The surface that this minibinder covered on its target, a bacterial heme-binding protein, was built from helices and loops. It combined a patch of hydrophobic side chains with charged groups and a stretch of exposed backbone. All structures and outcomes described here were computed, and remain plausible predictions that no measurement has verified.

Target sequence: MAQPFPGASMTRATFVRLPALMLMAVITLTSVTQAQAPAAPAAPAPAVPQVMTYEMAVQIIDAAEAEARTNKWNVTIVVTDAAGMPVVLRRLTGASPRSYDIAMRKAATVVAAKMTTADYGVKLKTKEVTEVPNGITFAGGVPVLRGVEFIGAVGTSGVQAIQDEQVSKAGASIIK

Starting binder, 69 residues: MSEAEKVIALYEENRELVKDDKEVEDLYSRLKKYYDAGVPEDELKKKVDLDQVSFLIKMAVKDKLAAAA

This is the structural model for those sequences.
């Protein structure tokens, strides 16, 4: 019923509003209780697009793995972004569990030092650079550069250091 | 003592802990082969990374000692 509030002038002030307020108070109490939900956690800020995409990292690690397989080297290979976060990792069958840790440390060393782990080792001995905590001083870590831009790293471990580096360079070199 | 001799000594001091570690044996046997053949140290360093061999021996010793605890 579209019952306008007849007598809205006189009866509004004295009595009809009290029962309506009581009903609205009951409804509002019920609505307030049901409507009170914890605030959802704030959504994280939109991520800045990474230069090292998953698809790019897959292309890099495919090339590195092909080099390892051509030589029958059982290695762990990791591709990271510029912040050192792993994007893809492949531990080939026969690569020791130790090679996982060392490959990760090689990539982290590259991110920190912005050079190959081989070059870092040389420059650390000649005191041209400061020590990277837990840094690896032998070959196998290689920067991924797009033009002059540092976009990530490849770390490889499982065979001789120079062979590890050969695998990493085969991956990194596909990026121009 | 040369750098190669220091790594050989490190291996020998820990032989019983590392002799069955295939990864260490593969790296060390290559070092030992060149050293025993009389390869000069500057040429030996082009063929074998002494820092890598030393690092792997130390990791293998650490792993063995942790497993025994």
């Amino acid at each position: 019923m579209a019952q306008p509030f007849p007598g809205a002038s006189m009866t509004r002030a004295t009595f009809v509003r009290l029962p309506a307020l009581m009903l609205m108070a009951v409804i509002t109490l019920t609505s307030v209780t049901q409507a009170q939900a914890p605030a959802a956690p704030a959504a994280p800020a939109p991520a800045v697009p990474q230069v090292m995409t998953y698809e790019m990292a897959v292309q890099i690690i495919d090339a590195a793995e092909a080099e390892a397989r051509t030589n029958k080297w059982n290695v762990t290979i990791v591709v990271t972004d510029a912040a050192g976060m792993p994007v893809v990792l492949r531990r080939l069958t026969g690569a020791s569990p130790r090679s996982y840790d060392i490959a990760m440390r090689k990539a982290a060393t590259v991110v920190a030092a912005k050079m190959t782990t081989a070059d870092y080792g040389v420059k650390l001995k000649t005191k041209e650079v400061t020590e990277v905590p837990n840094g690896i001083t032998f070959a196998g870590g290689v920067p991924v550069l797009r033009g002059v831009e540092f976009i990530g790293a490849v770390g490889t471990s499982g065979v001789q250091a120079i062979q590890d580096e050969q695998v990493s360079k085969a991956g990194a070199s596909i990026i121009k | 003592m040369s750098e190669a001799e220091k790594v050989i000594a490190l291996y020998e001091e820990n032989r019983e802990l590392v002799k069955d570690d295939k990864e260490v044996e593969d790296l060390y046997s290559r070092l030992k082969k060149y050293y025993d053949a009389g390869v000069p140290e500057d040429e030996l360093k082009k063929k074998v990374d002494l820092d890598q061999v030393s690092f792997l021996i130390k990791m293998a010793v650490k792993d063995k000692l942790a497993a025994a605890a």

Each step altered the best design so far, called the parent, and was judged against it. The first put glutamate in place of Met59, which lay in binder helix 4 against the target's Arg98 and Ile102. For binding to the target, the substitution was predicted to be neutral, and the parent stayed. Glu59 gave up that packing and sat near the target's like-charged Asp101. The binder's Leu56 lost target Ile102, but its Phe55 gained target Arg105, perhaps in compensation.

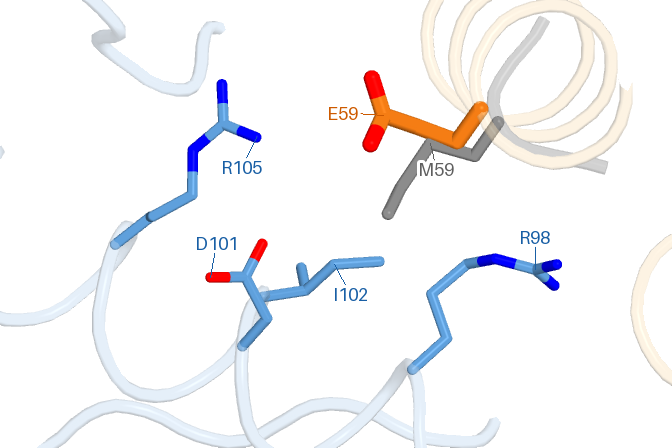
Glutamate (orange) in place of Met59 (gray), with target residues Arg98, Asp101, Ile102 and Arg105 in blue. Here and below, any dashes link polar atoms that lie close in one sampled model; some don't hold up in repeat predictions, and the text doesn't count them.

The second step put alanine in place of Glu23, a helix 2 residue that hydrogen-bonded to target Ser96 and formed a salt bridge with target Arg98. The variant was predicted to bind worse and was set aside. Ala23 only grazed the arginine, and was probably too small to replace the lost interactions.

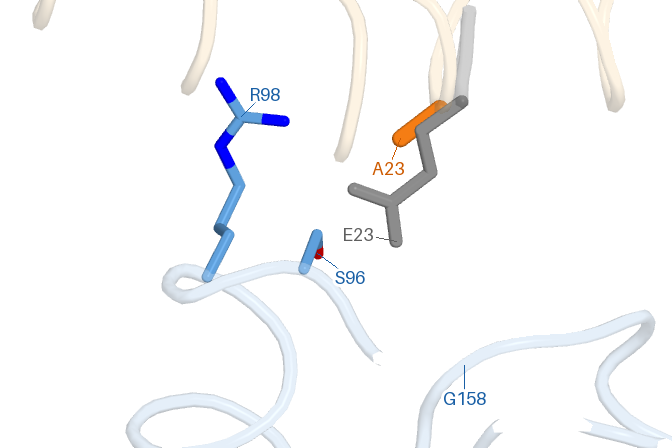
Alanine in place of Glu23, with target Ser96, Arg98 and Gly158.

In helix 4, leucine in place of Asp51, which paired with target Lys125, came with glycine in place of Ala60, which hardly reached target Arg98. Together they were expected to lower affinity, and neither was kept. Leu51 merely brushed the target's Thr137 and Phe138, Gly60 remained marginal, and binder Leu56 lost target Ile102. Either the missing carboxylate or glycine's tendency to loosen helices could have been responsible.

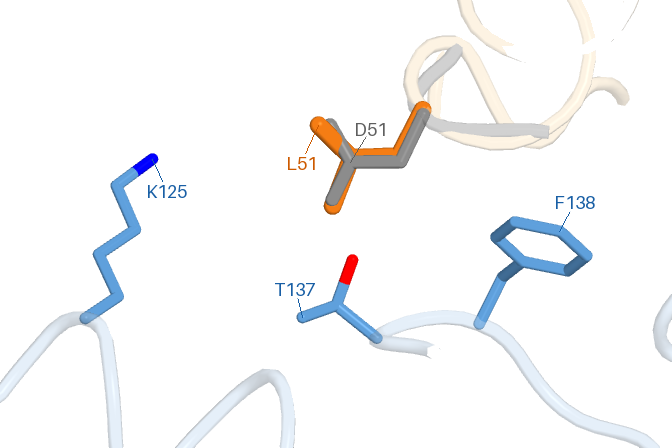
Leucine in place of Asp51, with target Lys125, Thr137 and Phe138.

Next came serine in place of Asp49, a binder loop residue resting against target Ala161. In the model, this appeared to leave the binder better at binding, and the variant became the parent. Ser49 made only glancing contact with the target's Phe138 and Ala161, while binder Asp51 now settled against Phe138. Removing a nearby negative charge may have helped that aspartate find its place.

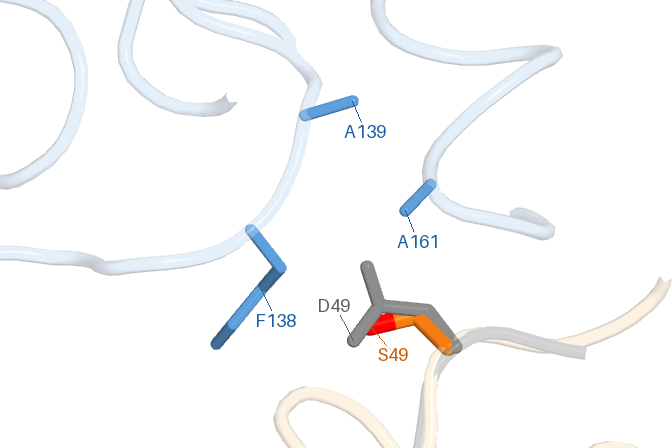
Serine in place of Asp49, with target Phe138, Ala139 and Ala161.

The fifth step combined alanine in place of Phe55 with tyrosine in place of Asp63, both in helix 4. The phenylalanine had covered the target's Ile102, Ile136 and Phe138, and the aspartate had paired with its Arg98. For predicted binding, the combination was severely detrimental, and it was dropped. Ala55 retained only Phe138, and Tyr63 found no lasting partner. Reduced hydrophobic burial and the broken salt bridge may both have contributed.

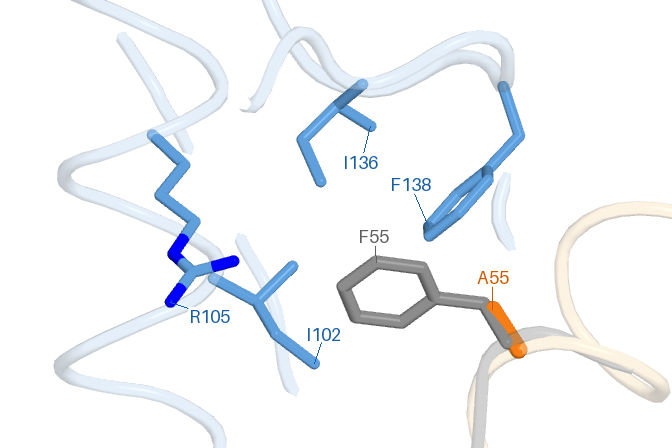
Alanine in place of Phe55, with target Ile102, Ile136 and Phe138.

Asparagine in place of Arg30, which leaned from helix 2 on target Gln160, was tried with glutamate in place of Asp63, a partner of target Arg98. This variant was computed to bind better and became the parent, carrying Ser49 with it. Asn30 stayed against Gln160 and added a hydrogen bond to it, while Glu63 preserved the salt bridge. Amides pair readily, so the new bond was a plausible source of the gain, though the substitutions were not separated here.

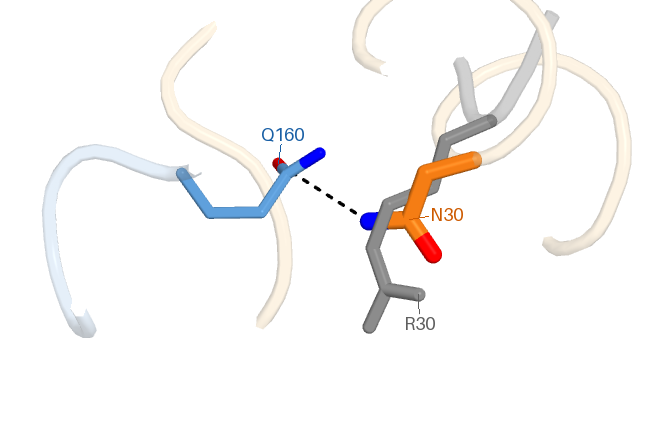
Asparagine in place of Arg30, with target Gln160.

The seventh step put asparagine in place of Asp21, in a binder loop, and isoleucine in place of Glu23. Both acids had paired with target Arg98, and Glu23 also bonded to target Ser96. The substitutions were expected to lower affinity sharply and were discarded. Asn21 held no stable contact, Ile23 only skimmed the target's Gly158 and Val159, and binder Leu56 lost its packing. Withdrawing both acids probably left the arginine poorly matched.

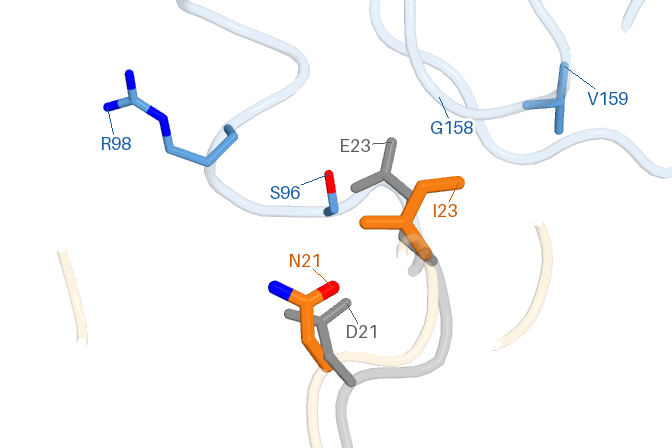
Isoleucine in place of Glu23 and asparagine in place of Asp21, with target Ser96, Arg98, Gly158 and Val159.

Arginine in place of Leu27, which met target Gln160 from helix 2, accompanied serine in place of Asp51, which by then engaged the target's Lys125, Thr137 and Phe138. The modelled binder appeared far worse at binding, so the parent stood. Arg27 hydrogen-bonded to the target backbone at Gly158 and Val159, but binder Asn30 lost Gln160 and Ser51 scarcely reached the surface. Target Lys125, deprived of its salt bridge, now had binder Lys45 nearby. These disruptions seemingly outweighed the new bonds.

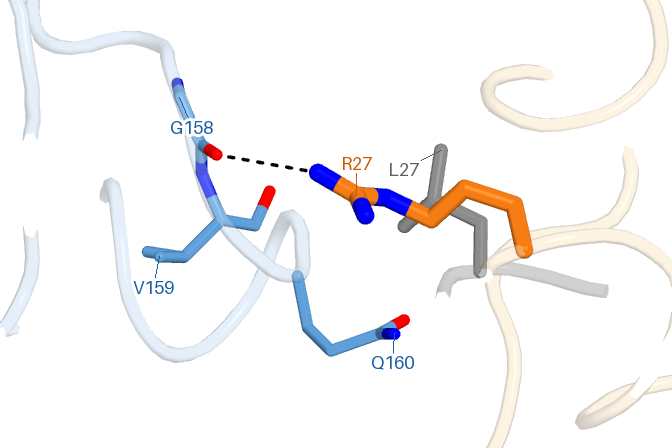
Arginine in place of Leu27, with target Gly158, Val159 and Gln160.

The ninth step placed lysine in place of Leu56, which nestled from helix 4 against the target's Arg98 and Ile102. For binding, this was predicted to be strongly detrimental, and leucine was retained. The binder adopted a different pose, in which Lys56 had no persistent contact with the target. The likely cause was the cost of burying a charge on a hydrophobic patch beside an already positive arginine.

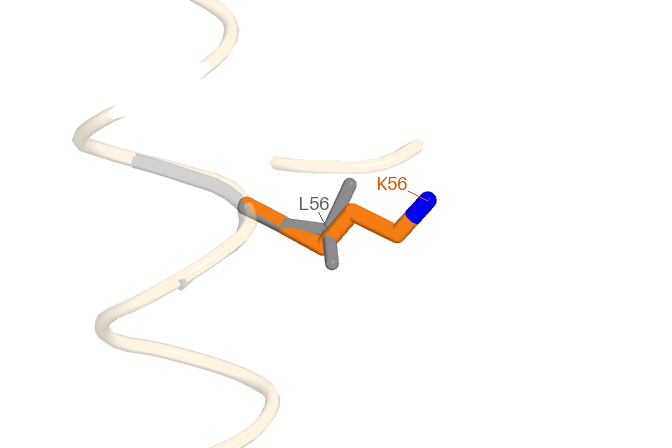
Lysine in place of Leu56, with the old binder laid onto the new pose and no target residue near enough to draw.

Tyrosine in place of Glu23, the partner of target Ser96 and Arg98, came with glutamate in place of Asp51, the partner of target Lys125, Thr137 and Phe138. The variant was predicted to bind about as well and was not adopted. Tyr23 lay along the target's Ser96, Gly158 and Val159, hydrogen-bonding to its Ser157 and to the backbone of Gly158 and Val159. Glu51 kept only Phe138. The tyrosine's contacts may have offset the lost salt bridges.

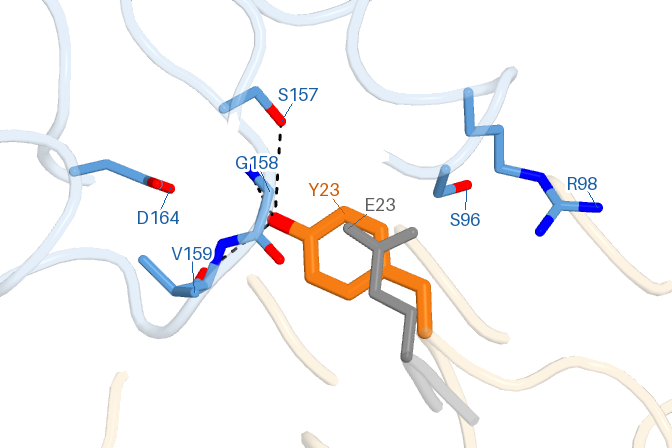
Tyrosine in place of Glu23, with target Ser96, Arg98, Ser157, Gly158 and Val159.

The eleventh step joined glutamate in place of Gln52 to leucine in place of Phe55, which covered the hydrophobic patch. From helix 4, Gln52 had fitted against the target's Phe138, Gln160 and Ala161 and hydrogen-bonded to its backbone at Val159 and Ala161. The pair was expected to lower affinity greatly and was rejected. Glu52 kept Phe138 but lost the backbone bonds and approached the target's acidic Asp164. Leu55 lost target Ile136, and the binder's Leu27 and Asn30 left Gln160. A carboxylate cannot donate hydrogen bonds as an amide does, which, with charge repulsion, offered a likely explanation.

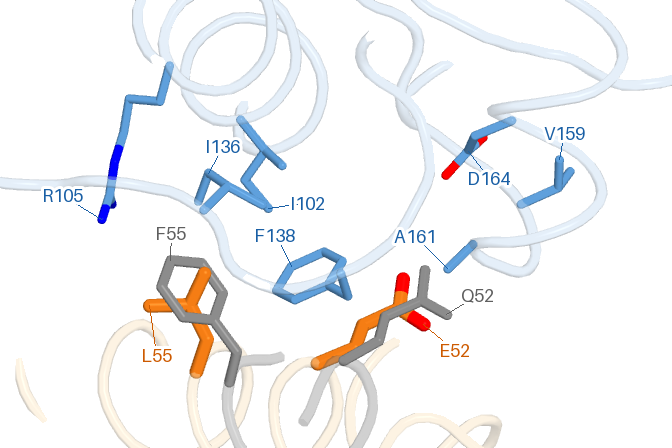
Glutamate in place of Gln52 and leucine in place of Phe55, with target Ile102, Ile136, Phe138, Val159, Ala161 and Asp164.

Serine in place of Glu23, which held target Ser96 and Arg98, was then paired with phenylalanine in place of Gln52, which held the target backbone. In the model, these appeared to leave the binder much worse at binding, and the parent remained. The binder could not be placed reliably, so no contacts could explain the result, although a phenyl ring cannot reproduce glutamine's hydrogen bonds.

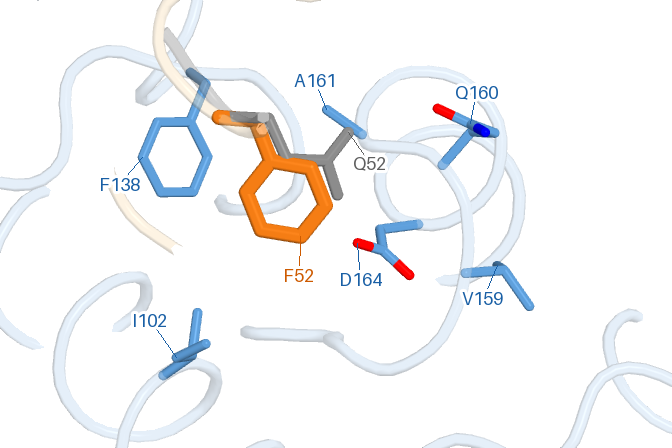
Phenylalanine in place of Gln52, with target Phe138, Val159, Gln160 and Ala161.

Another step put valine in place of Gln52, bonded to target Val159 and Ala161, and phenylalanine in place of Met59, which touched target Arg98 and Ile102. For computed binding, the pair was highly detrimental and was not kept. Again no trustworthy arrangement emerged. Loss of the amide was a reasonable suspect, but the bulkier ring at position 59 could not be excluded.

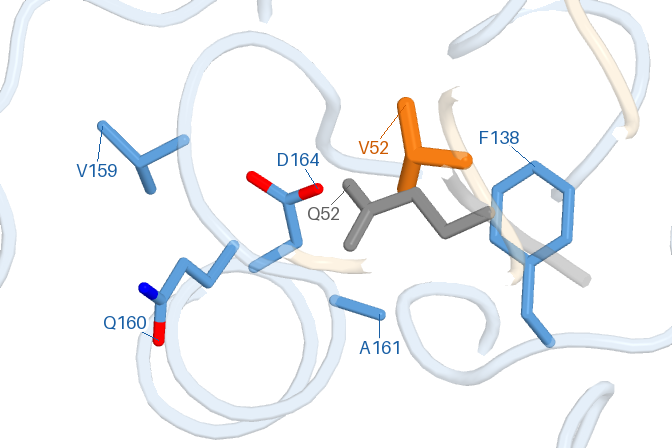
Valine in place of Gln52, with target Phe138, Val159, Gln160 and Ala161.

Methionine in place of Phe55, which spanned target Ile102, Ile136 and Phe138, came with aspartate in place of Glu63, paired with target Arg98. The variant was predicted to bind about as well, leaving the parent unchanged. Met55 still met Ile136 and Phe138, and Asp63 kept the salt bridge. A flexible hydrophobic chain and a shorter acid apparently sufficed.

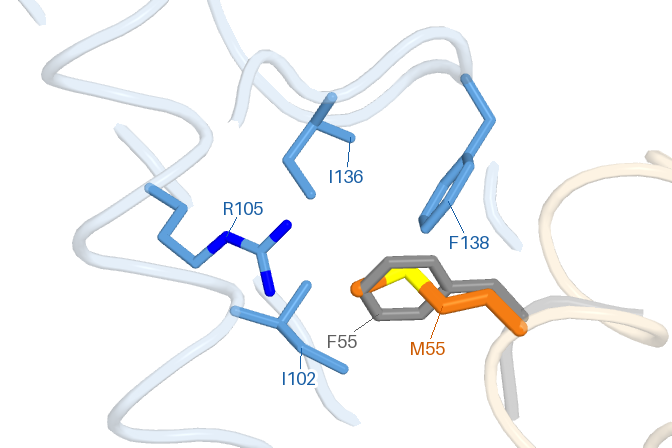
Methionine in place of Phe55, with target Ile102, Ile136 and Phe138.

Glutamate in place of Asp51, which contacted target Lys125, Thr137 and Phe138, was then tried alone. It was expected to leave affinity intact and was not carried forward. Glu51 lost the hydrogen bond to Thr137 but kept the Phe138 contact and, this time, the salt bridge, suggesting room for either acid.

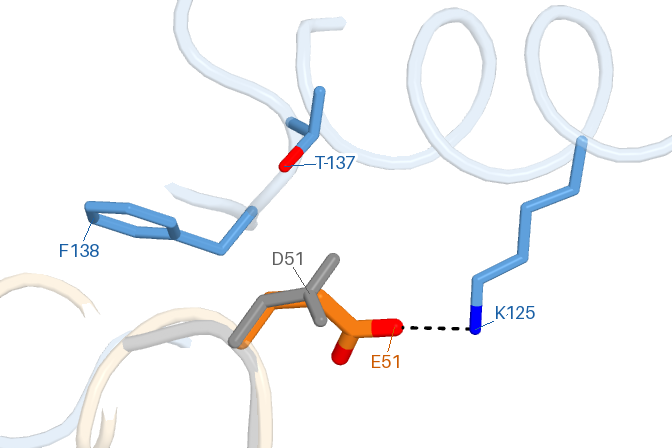
Glutamate in place of Asp51, with target Lys125, Thr137 and Phe138.

Leucine in place of Phe55, the ring over target Ile102, Ile136 and Phe138, was also tried alone. The modelled binder appeared no better or worse at binding, and phenylalanine stayed. Leu55 rested only on Phe138, so a medium-sized hydrophobic group seemed enough. This pointed to Glu52 as the main liability in the earlier pairing.

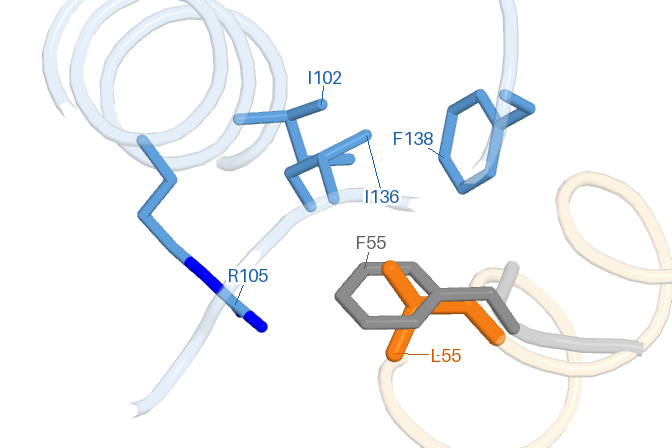
Leucine in place of Phe55, with target Ile102, Ile136 and Phe138.

The best design was therefore that of the sixth step, with asparagine in place of Arg30, serine in place of Asp49 and glutamate in place of Asp63. It was predicted to bind far better than the starting binder, through a confidently modelled interface.

Final binder: MSEAEKVIALYEENRELVKDDKEVEDLYSNLKKYYDAGVPEDELKKKVSLDQVSFLIKMAVKEKLAAAA

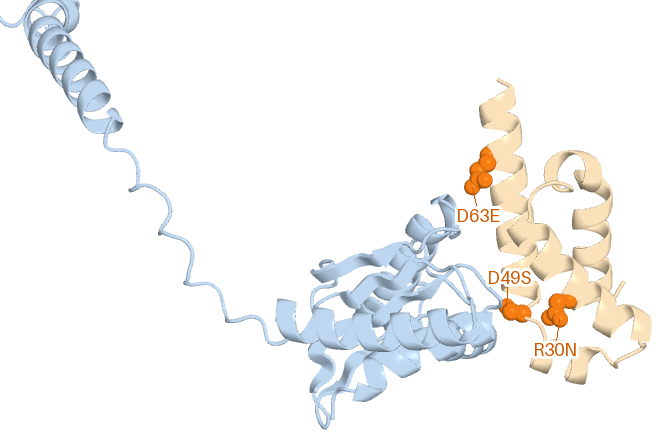
The whole final complex, with the target pale blue, the binder pale orange and side chains that differ from the start as orange spheres.

The predictions favored a binder centered on Gln52, whose amide bonded to the target backbone, and on hydrophobic side chains at positions 55 and 56, over the target's Ile102, Ile136 and Phe138. Phenylalanine, methionine or leucine served at 55 and leucine at 56, while 59 tolerated even glutamate. Around this core they favored acids at binder positions 21, 23 and 63 facing target Arg98, with tyrosine a possible alternative at 23, and either acid at 51 near target Lys125. Serine was preferred to aspartate at 49, and the binder's Leu27 and Asn30 suited target Gln160. The predictions argued against lysine at 56 and alanine at 23 and, on the evidence of paired substitutions, against replacing Gln52, removing the acid at 51 or shrinking 55 to alanine.